# A nanobody against bacterial acylphosphatase

The target was a bacterial acylphosphatase: MLARHLILHGKVQGVFYRNWTVETARSLGLAGWVRNLADGTVEAHLEGDEGKVARMIEAMRDGPPRARVDRIEQRDAAPQTLQSFERR

The starting nanobody, numbered sequentially along its chain, was: EVQLVESGGGVVQPGGSLRLSCAASGFTIRGQYIYWYRQAAGIERELIAAIFGKGSTGYVDSVKGRFTISRDNSENTMYLQMNSLRAEDTGLYYCATHDPGRIGGEPDYWGQGTLVTVSS

Structure prediction before any mutation:
């Protein structure tokens, strides 16, 4: 069980990023959440299998079509023992 | 060989409806991320709708509530139901998808497009 907290910068709002993130994380068996921040960034919490978390983060560098991810800030996070991946 | 073929475009009056089809071959659409784009003259292609692997959907605001994306796995075909059409919906409509197994970035495969004209 690994948990990571992310802040994504770039053209990441208004491009289906949150919906894409929810679907993709769920397909990898991850729990967590994703939300838009007022400064135009996207914030996410990912928790689950270490290999699946790594795969999710690599996919998030691309994101959905029309997204442009300029930078991902990452830090370790304490697992929240969430049961699902939700849009907040 | 991955192929996508759009059909169902035509000329309609404002307020009318059309149903576009995107027939896939060379891969199964089950579990794939599949998108509809449109392109008006002089403008870059615009992503307007997506259907994701488990069937959840996304729409841009300009079509939300009017357009519905769906898939029929038994026919290996995706659909875009377009209701309450407006002149600004006029354009060439494309479906697109990734290589099997890719889940992010710009689509790898595109159809030829099907033309929708909304005019009175």
């Amino acid at each position: 069980m690994l948990a990571r907290h992310l802040i994504l910068h770039g053209k990441v709002q208004g491009v289906f990023y949150r919906n894409w993130t929810v679907e993709t994380a769920r397909s990898l068996g991850l729990a967590g959440w994703v939300r838009n921040l007022a400064d135009g960034t996207v914030e996410a919490h990912l928790e689950g299998d270490e290999g699946k978390v790594a795969r999710m983060i690599e996919a998030m560098r691309d994101g959905p079509p029309r997204a442009r991810v300029d930078r991902i800030e990452q830090r370790d996070a304490a697992p929240q023992t969430l049961q699902s991946f939700e849009r907040r | 060989e991955v192929q996508l073929v759009e059909s169902g475009g035509g000329v309609v009056q404002p307020g009318g409806s059309l149903r576009l089809s995107c027939a896939a071959s060379g891969f199964t659409i089950r579990g794939q991320y599949i998108y509809w784009y449109r392109q008006a003259a002089g403008i870059e292609r615009e992503l307007i709708a997506a259907i994701f692997g488990k069937g959840s959907t996304g729409y841009v605001d300009s079509v939300k509530g009017r357009f519905t994306i769906s898939r029929d796995n038994s026919e290996n075909t995706m659909y875009l139901q377009m209701n309450s059409l407006r002149a600004e919906d006029t354009g060439l409509y494309y479906c697109a998808t990734h290589d099997p197994g890719r889940i992010g970035g710009e689509p790898d495969y595109w159809g030829q497009g099907t033309l929708v004209t909304v005019s009175s």

All structures and outcomes described here are a model's predictions, and none has been verified by measurement.

## CDR2 and the helix around target Glu23

The first variant, Thr57→Ser in the binder's CDR2, left predicted binding essentially unchanged. Threonine had only grazed target Asn19, whereas serine made a backbone hydrogen bond to it. Elsewhere, packing was both gained and lost, and the starting design remained the parent, the best design so far.

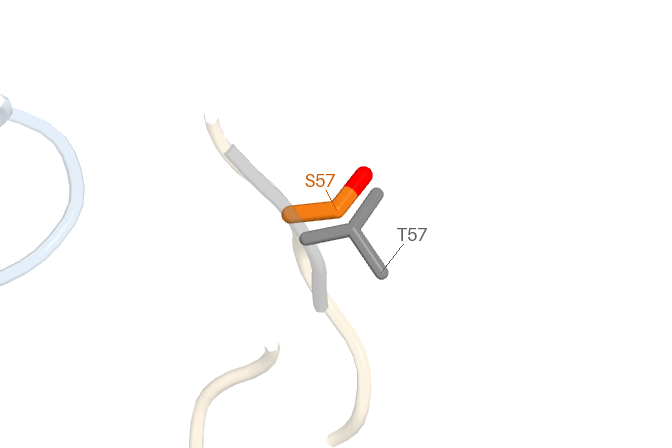
Thr57→Ser, with the old side chain in gray and the new in orange; target residues, blue in close-ups, are too distant to appear here. Only one of the repeated predictions is pictured each time, with dashes for its possible hydrogen bonds; only those that persist from model to model count as bonds in the text.

Phe52→Leu, also in CDR2, reduced predicted binding and was not kept. The phenyl ring had rested against target Asn19, Trp20 and Glu23, and the model could not place the variant reliably. Leucine may be a poor substitute for that broad, flat surface.

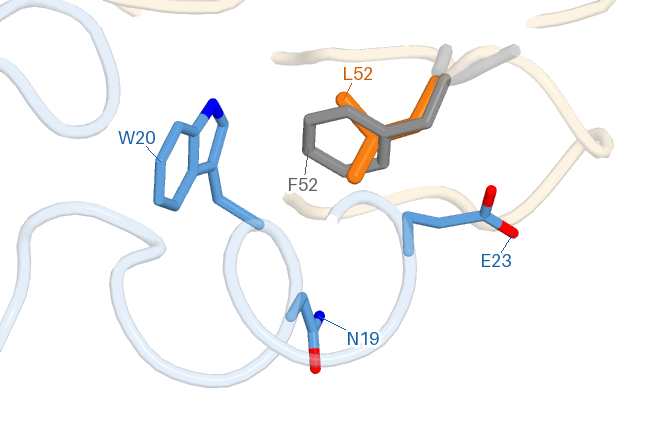
Phe52→Leu beside target Asn19, Trp20 and Glu23.

Phe52→Arg + Pro107→Tyr was far inferior to the parent by the score. It removed both the same ring and the CDR3 proline that lay against target Pro65. No dependable binding geometry emerged, and this variant alone could not apportion the loss between its mutations.

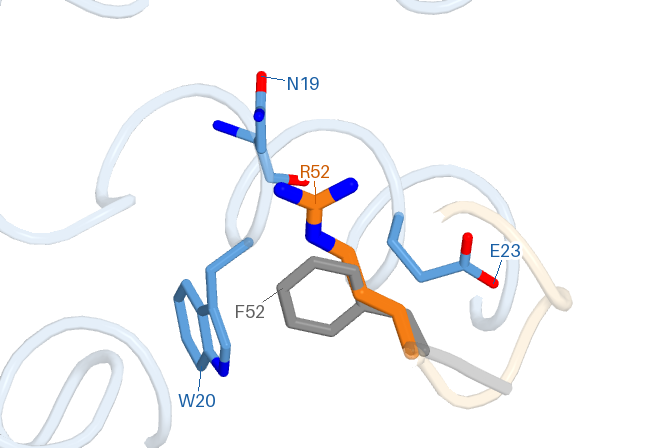
Phe52→Arg, overlaid on the parent's pose, with target Asn19, Trp20 and Glu23.

Ser56→Ile in CDR2 improved predicted binding, and this variant became the parent. Serine had hydrogen-bonded to target Glu23. Isoleucine made a backbone hydrogen bond to that residue and packed against Asn19, Val22 and Glu23. Covering the valine and the nonpolar parts of its neighbors probably outweighed a lost contact between binder Lys54 and target Ser27.

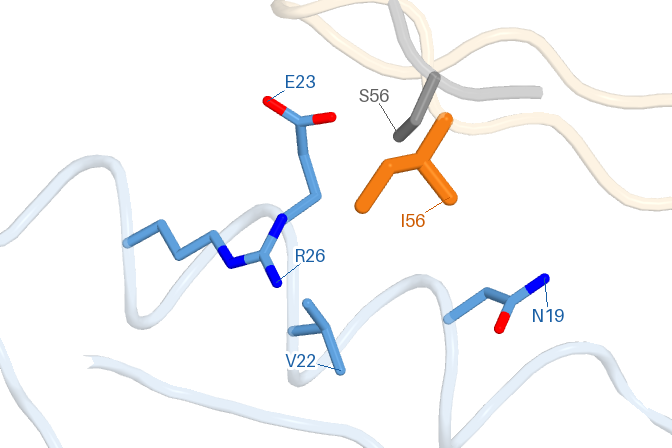
Ser56→Ile with target Asn19, Val22, Glu23 and Arg26.

## CDR1 and CDR2, from target Phe16 to Ser27

With Tyr33→Leu in CDR1, the nanobody was much less likely to bind, by the model, and its placement became uncertain. Tyrosine had packed against target Trp20 and Glu23 while hydrogen-bonding to Thr24. Leucine has neither the ring nor the hydroxyl, so either loss could have mattered. Tyr33 stayed.

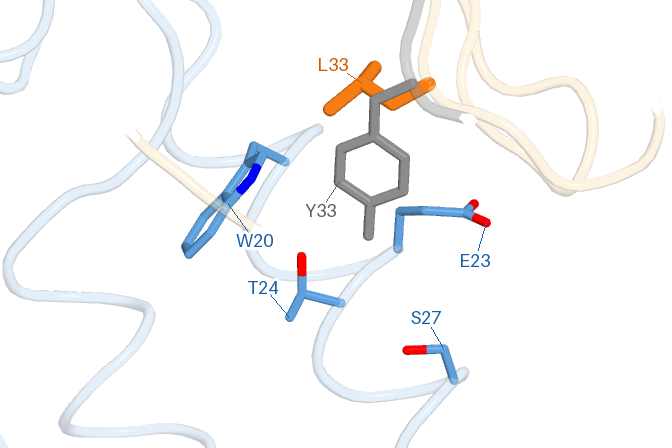
Tyr33→Leu with target Trp20, Glu23, Thr24 and Ser27.

The CDR2 pair Lys54→Arg + Gly58→Asp was expected to enhance affinity greatly, and both mutations were carried forward. Arginine preserved lysine's packing and backbone hydrogen bond with target Glu23 and also reached Ser27. Where glycine had scarcely met target Phe16 and Asn19, aspartate packed against both and hydrogen-bonded to Asn19. Binder Glu106 lost its packing on target Pro65. Either mutation, or both, could have supplied the gain.

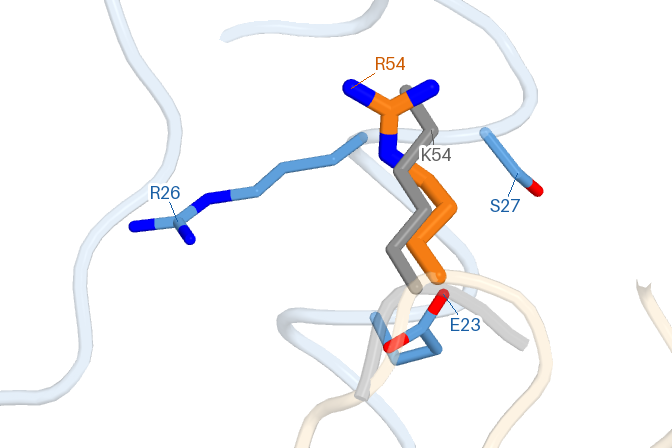
Lys54→Arg near target Glu23, Arg26 and Ser27.

Asp58→Leu sharply reduced predicted binding, so aspartate stayed. Leucine still lay against target Phe16 and Asn19, but the hydrogen bond disappeared, along with some packing by binder Leu47, Ala50 and Phe52. This suggested that filling the space was not enough, and that the target's amide favored a polar partner.

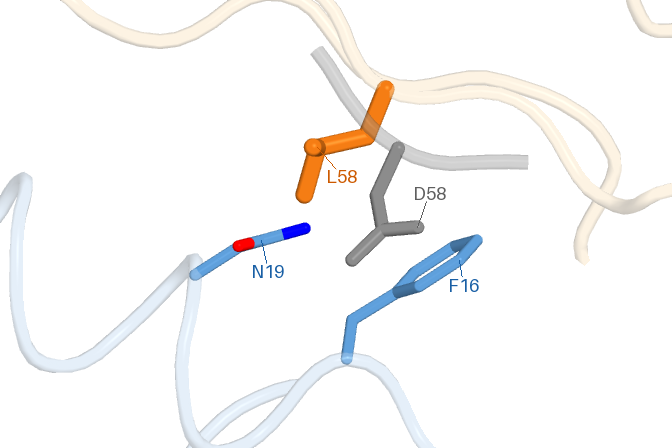
Asp58→Leu beside target Phe16 and Asn19.

## Around target Pro65 and behind the interface

Pro107→Leu in CDR3 was about level with the parent by the score and was not adopted. Both side chains contacted target Pro65, so another nonpolar group could apparently do the same job. Binder Ile103 lost its contact with target Thr24 without an evident net cost.

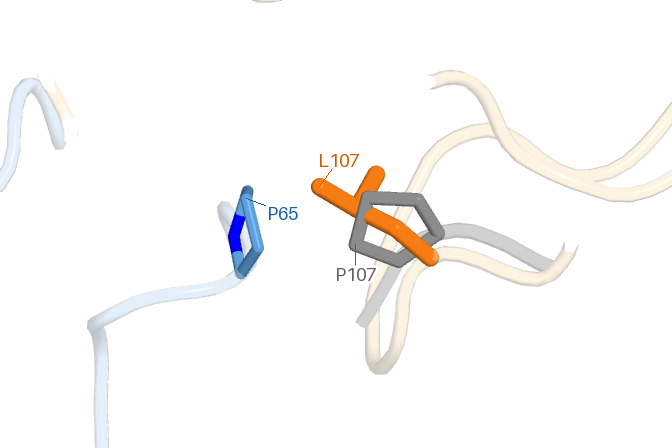
Pro107→Leu next to target Pro65.

Ile34→Met in CDR1 was superior by the score and became part of the parent. Neither residue made a lasting contact with the target, so the contacts did not explain the gain. Methionine might have altered the nanobody's own packing beneath Tyr33 and Tyr35, but that is conjecture.

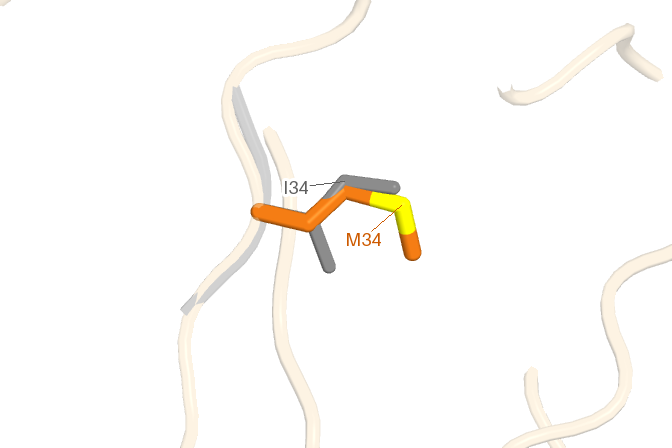
Ile34→Met, with no target residue near enough to show.

## CDR2 around target Asn19

Phe52→Arg, now on its own, greatly reduced predicted binding and was rejected. Arginine reached the same target residues as phenylalanine, namely Asn19, Trp20 and Glu23, with mixed contact changes elsewhere. A flexible, charged side chain probably suited the surface beside Trp20 less well than an aromatic ring, even with a glutamate nearby.

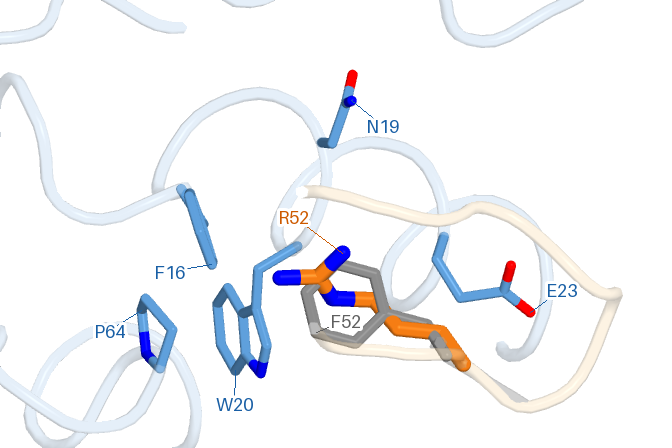
Phe52→Arg among target Phe16, Asn19, Trp20, Glu23 and Pro64.

Ile56→Leu made no appreciable difference to expected affinity, and isoleucine stayed. Leucine preserved the packing on target Asn19, Val22 and Glu23 and the backbone hydrogen bond, so either aliphatic shape seemed to fit. Target Glu23 also gained a salt bridge with binder Arg54 and a hydrogen bond with the backbone of binder Gly55. Extra polar contacts need not help, since they replace interactions with water.

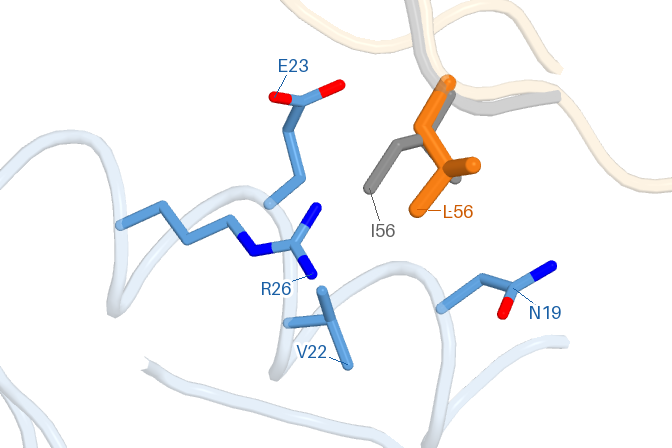
Ile56→Leu with target Asn19, Val22, Glu23 and Arg26.

After Thr57→Val, predicted binding was about the same, and the parent was retained. In this parent, threonine already made a backbone hydrogen bond to target Asn19, and valine kept it. Together with the serine variant, this suggested that the main chain mattered more here than the side chain.

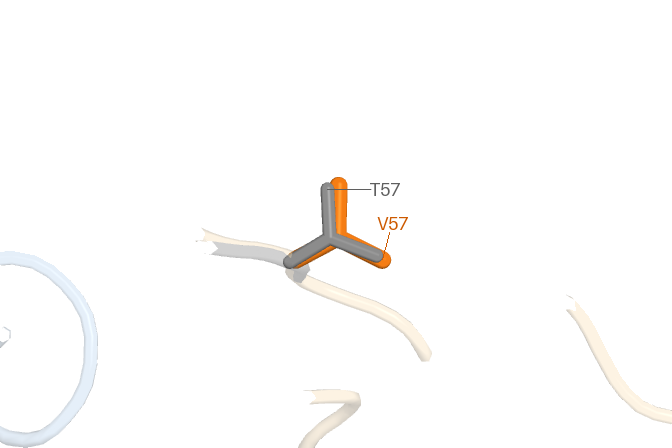
Thr57→Val, with no target residue close enough to appear.

Phe52→Lys left the nanobody far less likely to bind, by the model, than the parent. The ring's packing on target Asn19, Trp20 and Glu23 gave way to an uncertain arrangement. Leucine, arginine and lysine had all fallen short, pointing to a preference for an aromatic ring.

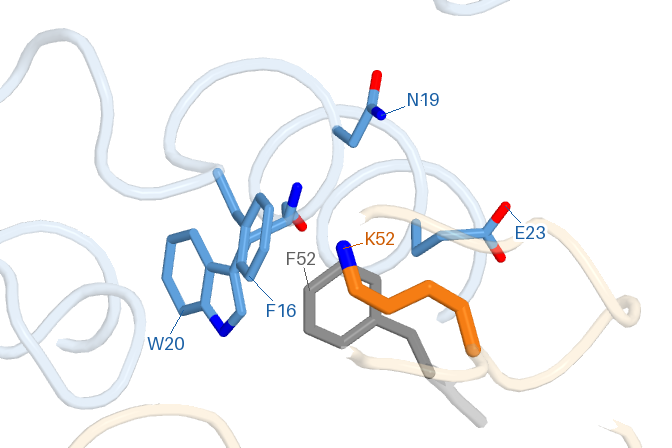
Phe52→Lys with target Phe16, Asn19, Trp20 and Glu23.

Ala50→Asn in CDR2 was expected to reduce affinity substantially and was dropped. Asparagine still touched target Phe16, but binder Val60 no longer did. Binder Thr57 lost its hydrogen bond and Arg54 its contact with target Ser27, although binder Ile103 gained one with target Ala59. The larger, polar side chain may have crowded a snug nonpolar site.

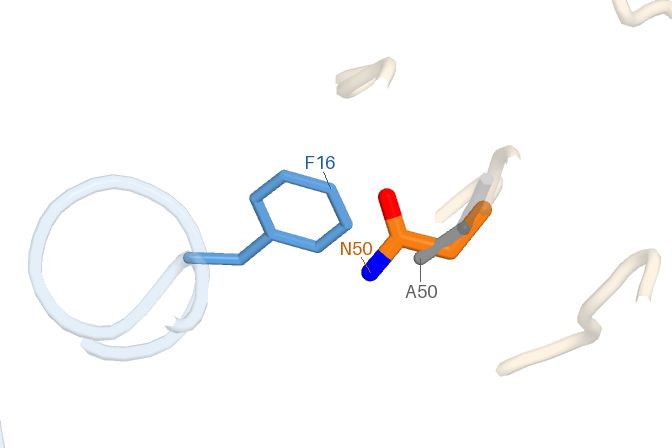
Ala50→Asn beside target Phe16.

## CDR3 and the loop around target Gly63

Tyr35→Leu + Gly105→Leu was markedly inferior to the parent by the score, with no trustworthy model of the complex. Tyr35 in CDR1 had rested on target Pro65, and Gly105 in CDR3 had shared a backbone-to-backbone hydrogen bond with target Gly63. Losing the ring, crowding that close approach, or both could have been responsible.

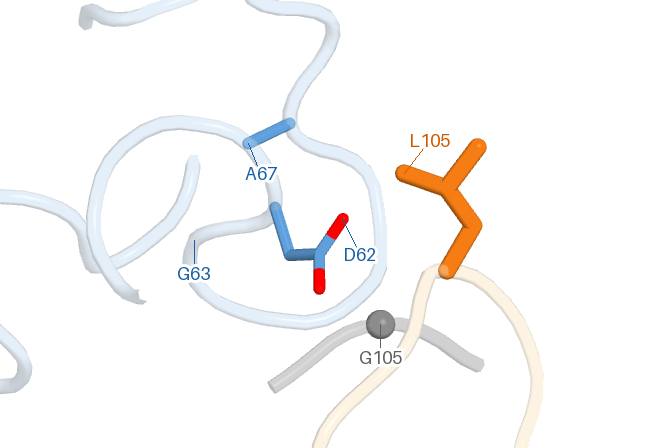
Gly105→Leu, overlaid on the parent's pose, with target Asp62, Gly63 and Ala67.

For Gly55→Arg + Gly105→Lys, predicted binding was greatly reduced, and the parent stood. Gly55 in CDR2 had only brushed target Glu23, while Gly105 had bonded to target Gly63. The variant could not be positioned with confidence. Glycine permits backbone shapes that other residues resist, so either mutation might have distorted its loop.

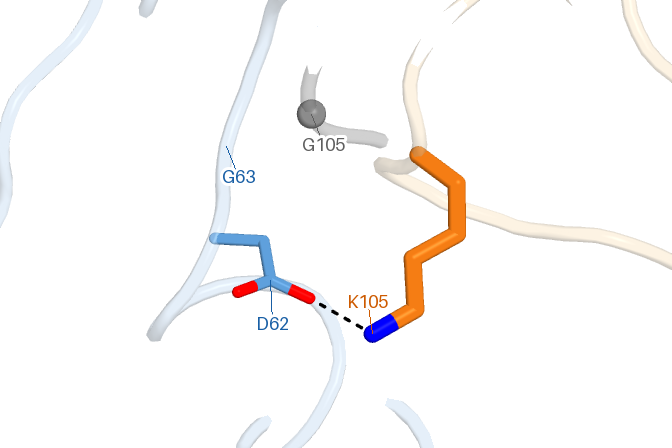
Gly105→Lys near target Asp62 and Gly63.

Gly104→Met in CDR3 left expected affinity roughly unchanged and was not kept. Glycine had made only glancing contact with target Trp20, Asp62 and Gly63, whereas methionine packed against Asp62. A nonpolar side chain probably gained little from meeting a charged residue.

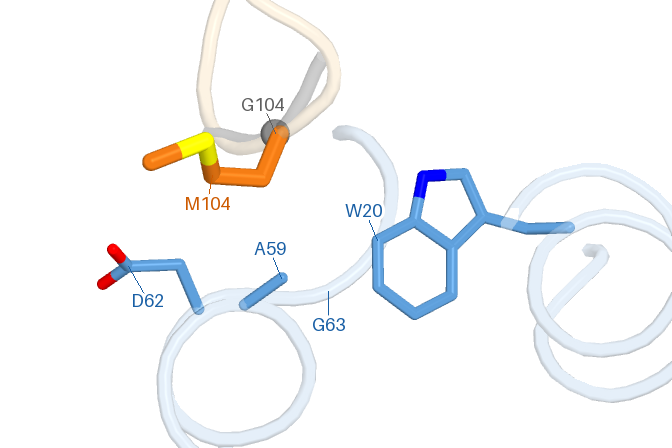
Gly104→Met with target Trp20, Ala59, Asp62 and Gly63.

## The whole interface

The best design combined Ile34→Met + Lys54→Arg + Ser56→Ile + Gly58→Asp. Its predicted binding was greatly improved over the start, and its interface was modelled with confidence.

Its sequence was: EVQLVESGGGVVQPGGSLRLSCAASGFTIRGQYMYWYRQAAGIERELIAAIFGRGITDYVDSVKGRFTISRDNSENTMYLQMNSLRAEDTGLYYCATHDPGRIGGEPDYWGQGTLVTVSS

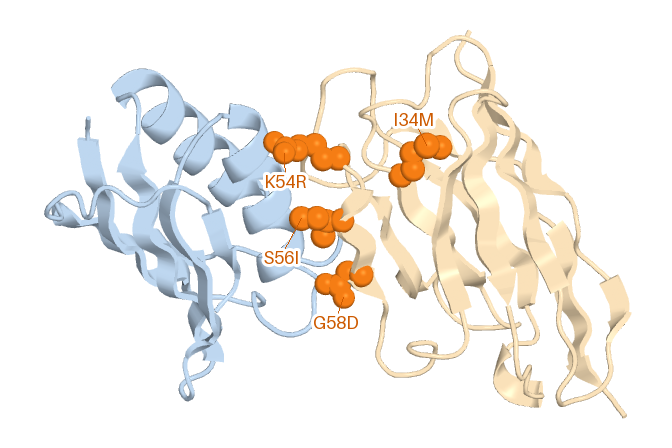
The final complex, with the target in pale blue, the binder in pale orange and the side chains that differ from the start as orange spheres.

The predictions favored aromatic residues at binder positions 33 and 52, against target Trp20 and Glu23, and isoleucine or leucine at 56, over target Val22. Around target Phe16 and Asn19, they favored a small alanine at 50 and a hydrogen-bonding aspartate at 58. Binder Arg54 accompanied that aspartate but was never assessed alone, and Met34 helped without steady target contact.

Along the target's Gly63 to Pro65 loop, the favored binder kept Tyr35, Gly105 and a nonpolar residue at 107, although the first two were only mutated alongside other positions. Binder positions 57 and 104 tolerated the replacements tried. The model argued against leucine at 33, 52 or 58, positive charge at 52 and a larger polar group at 50, and, less certainly, against bulk at 105.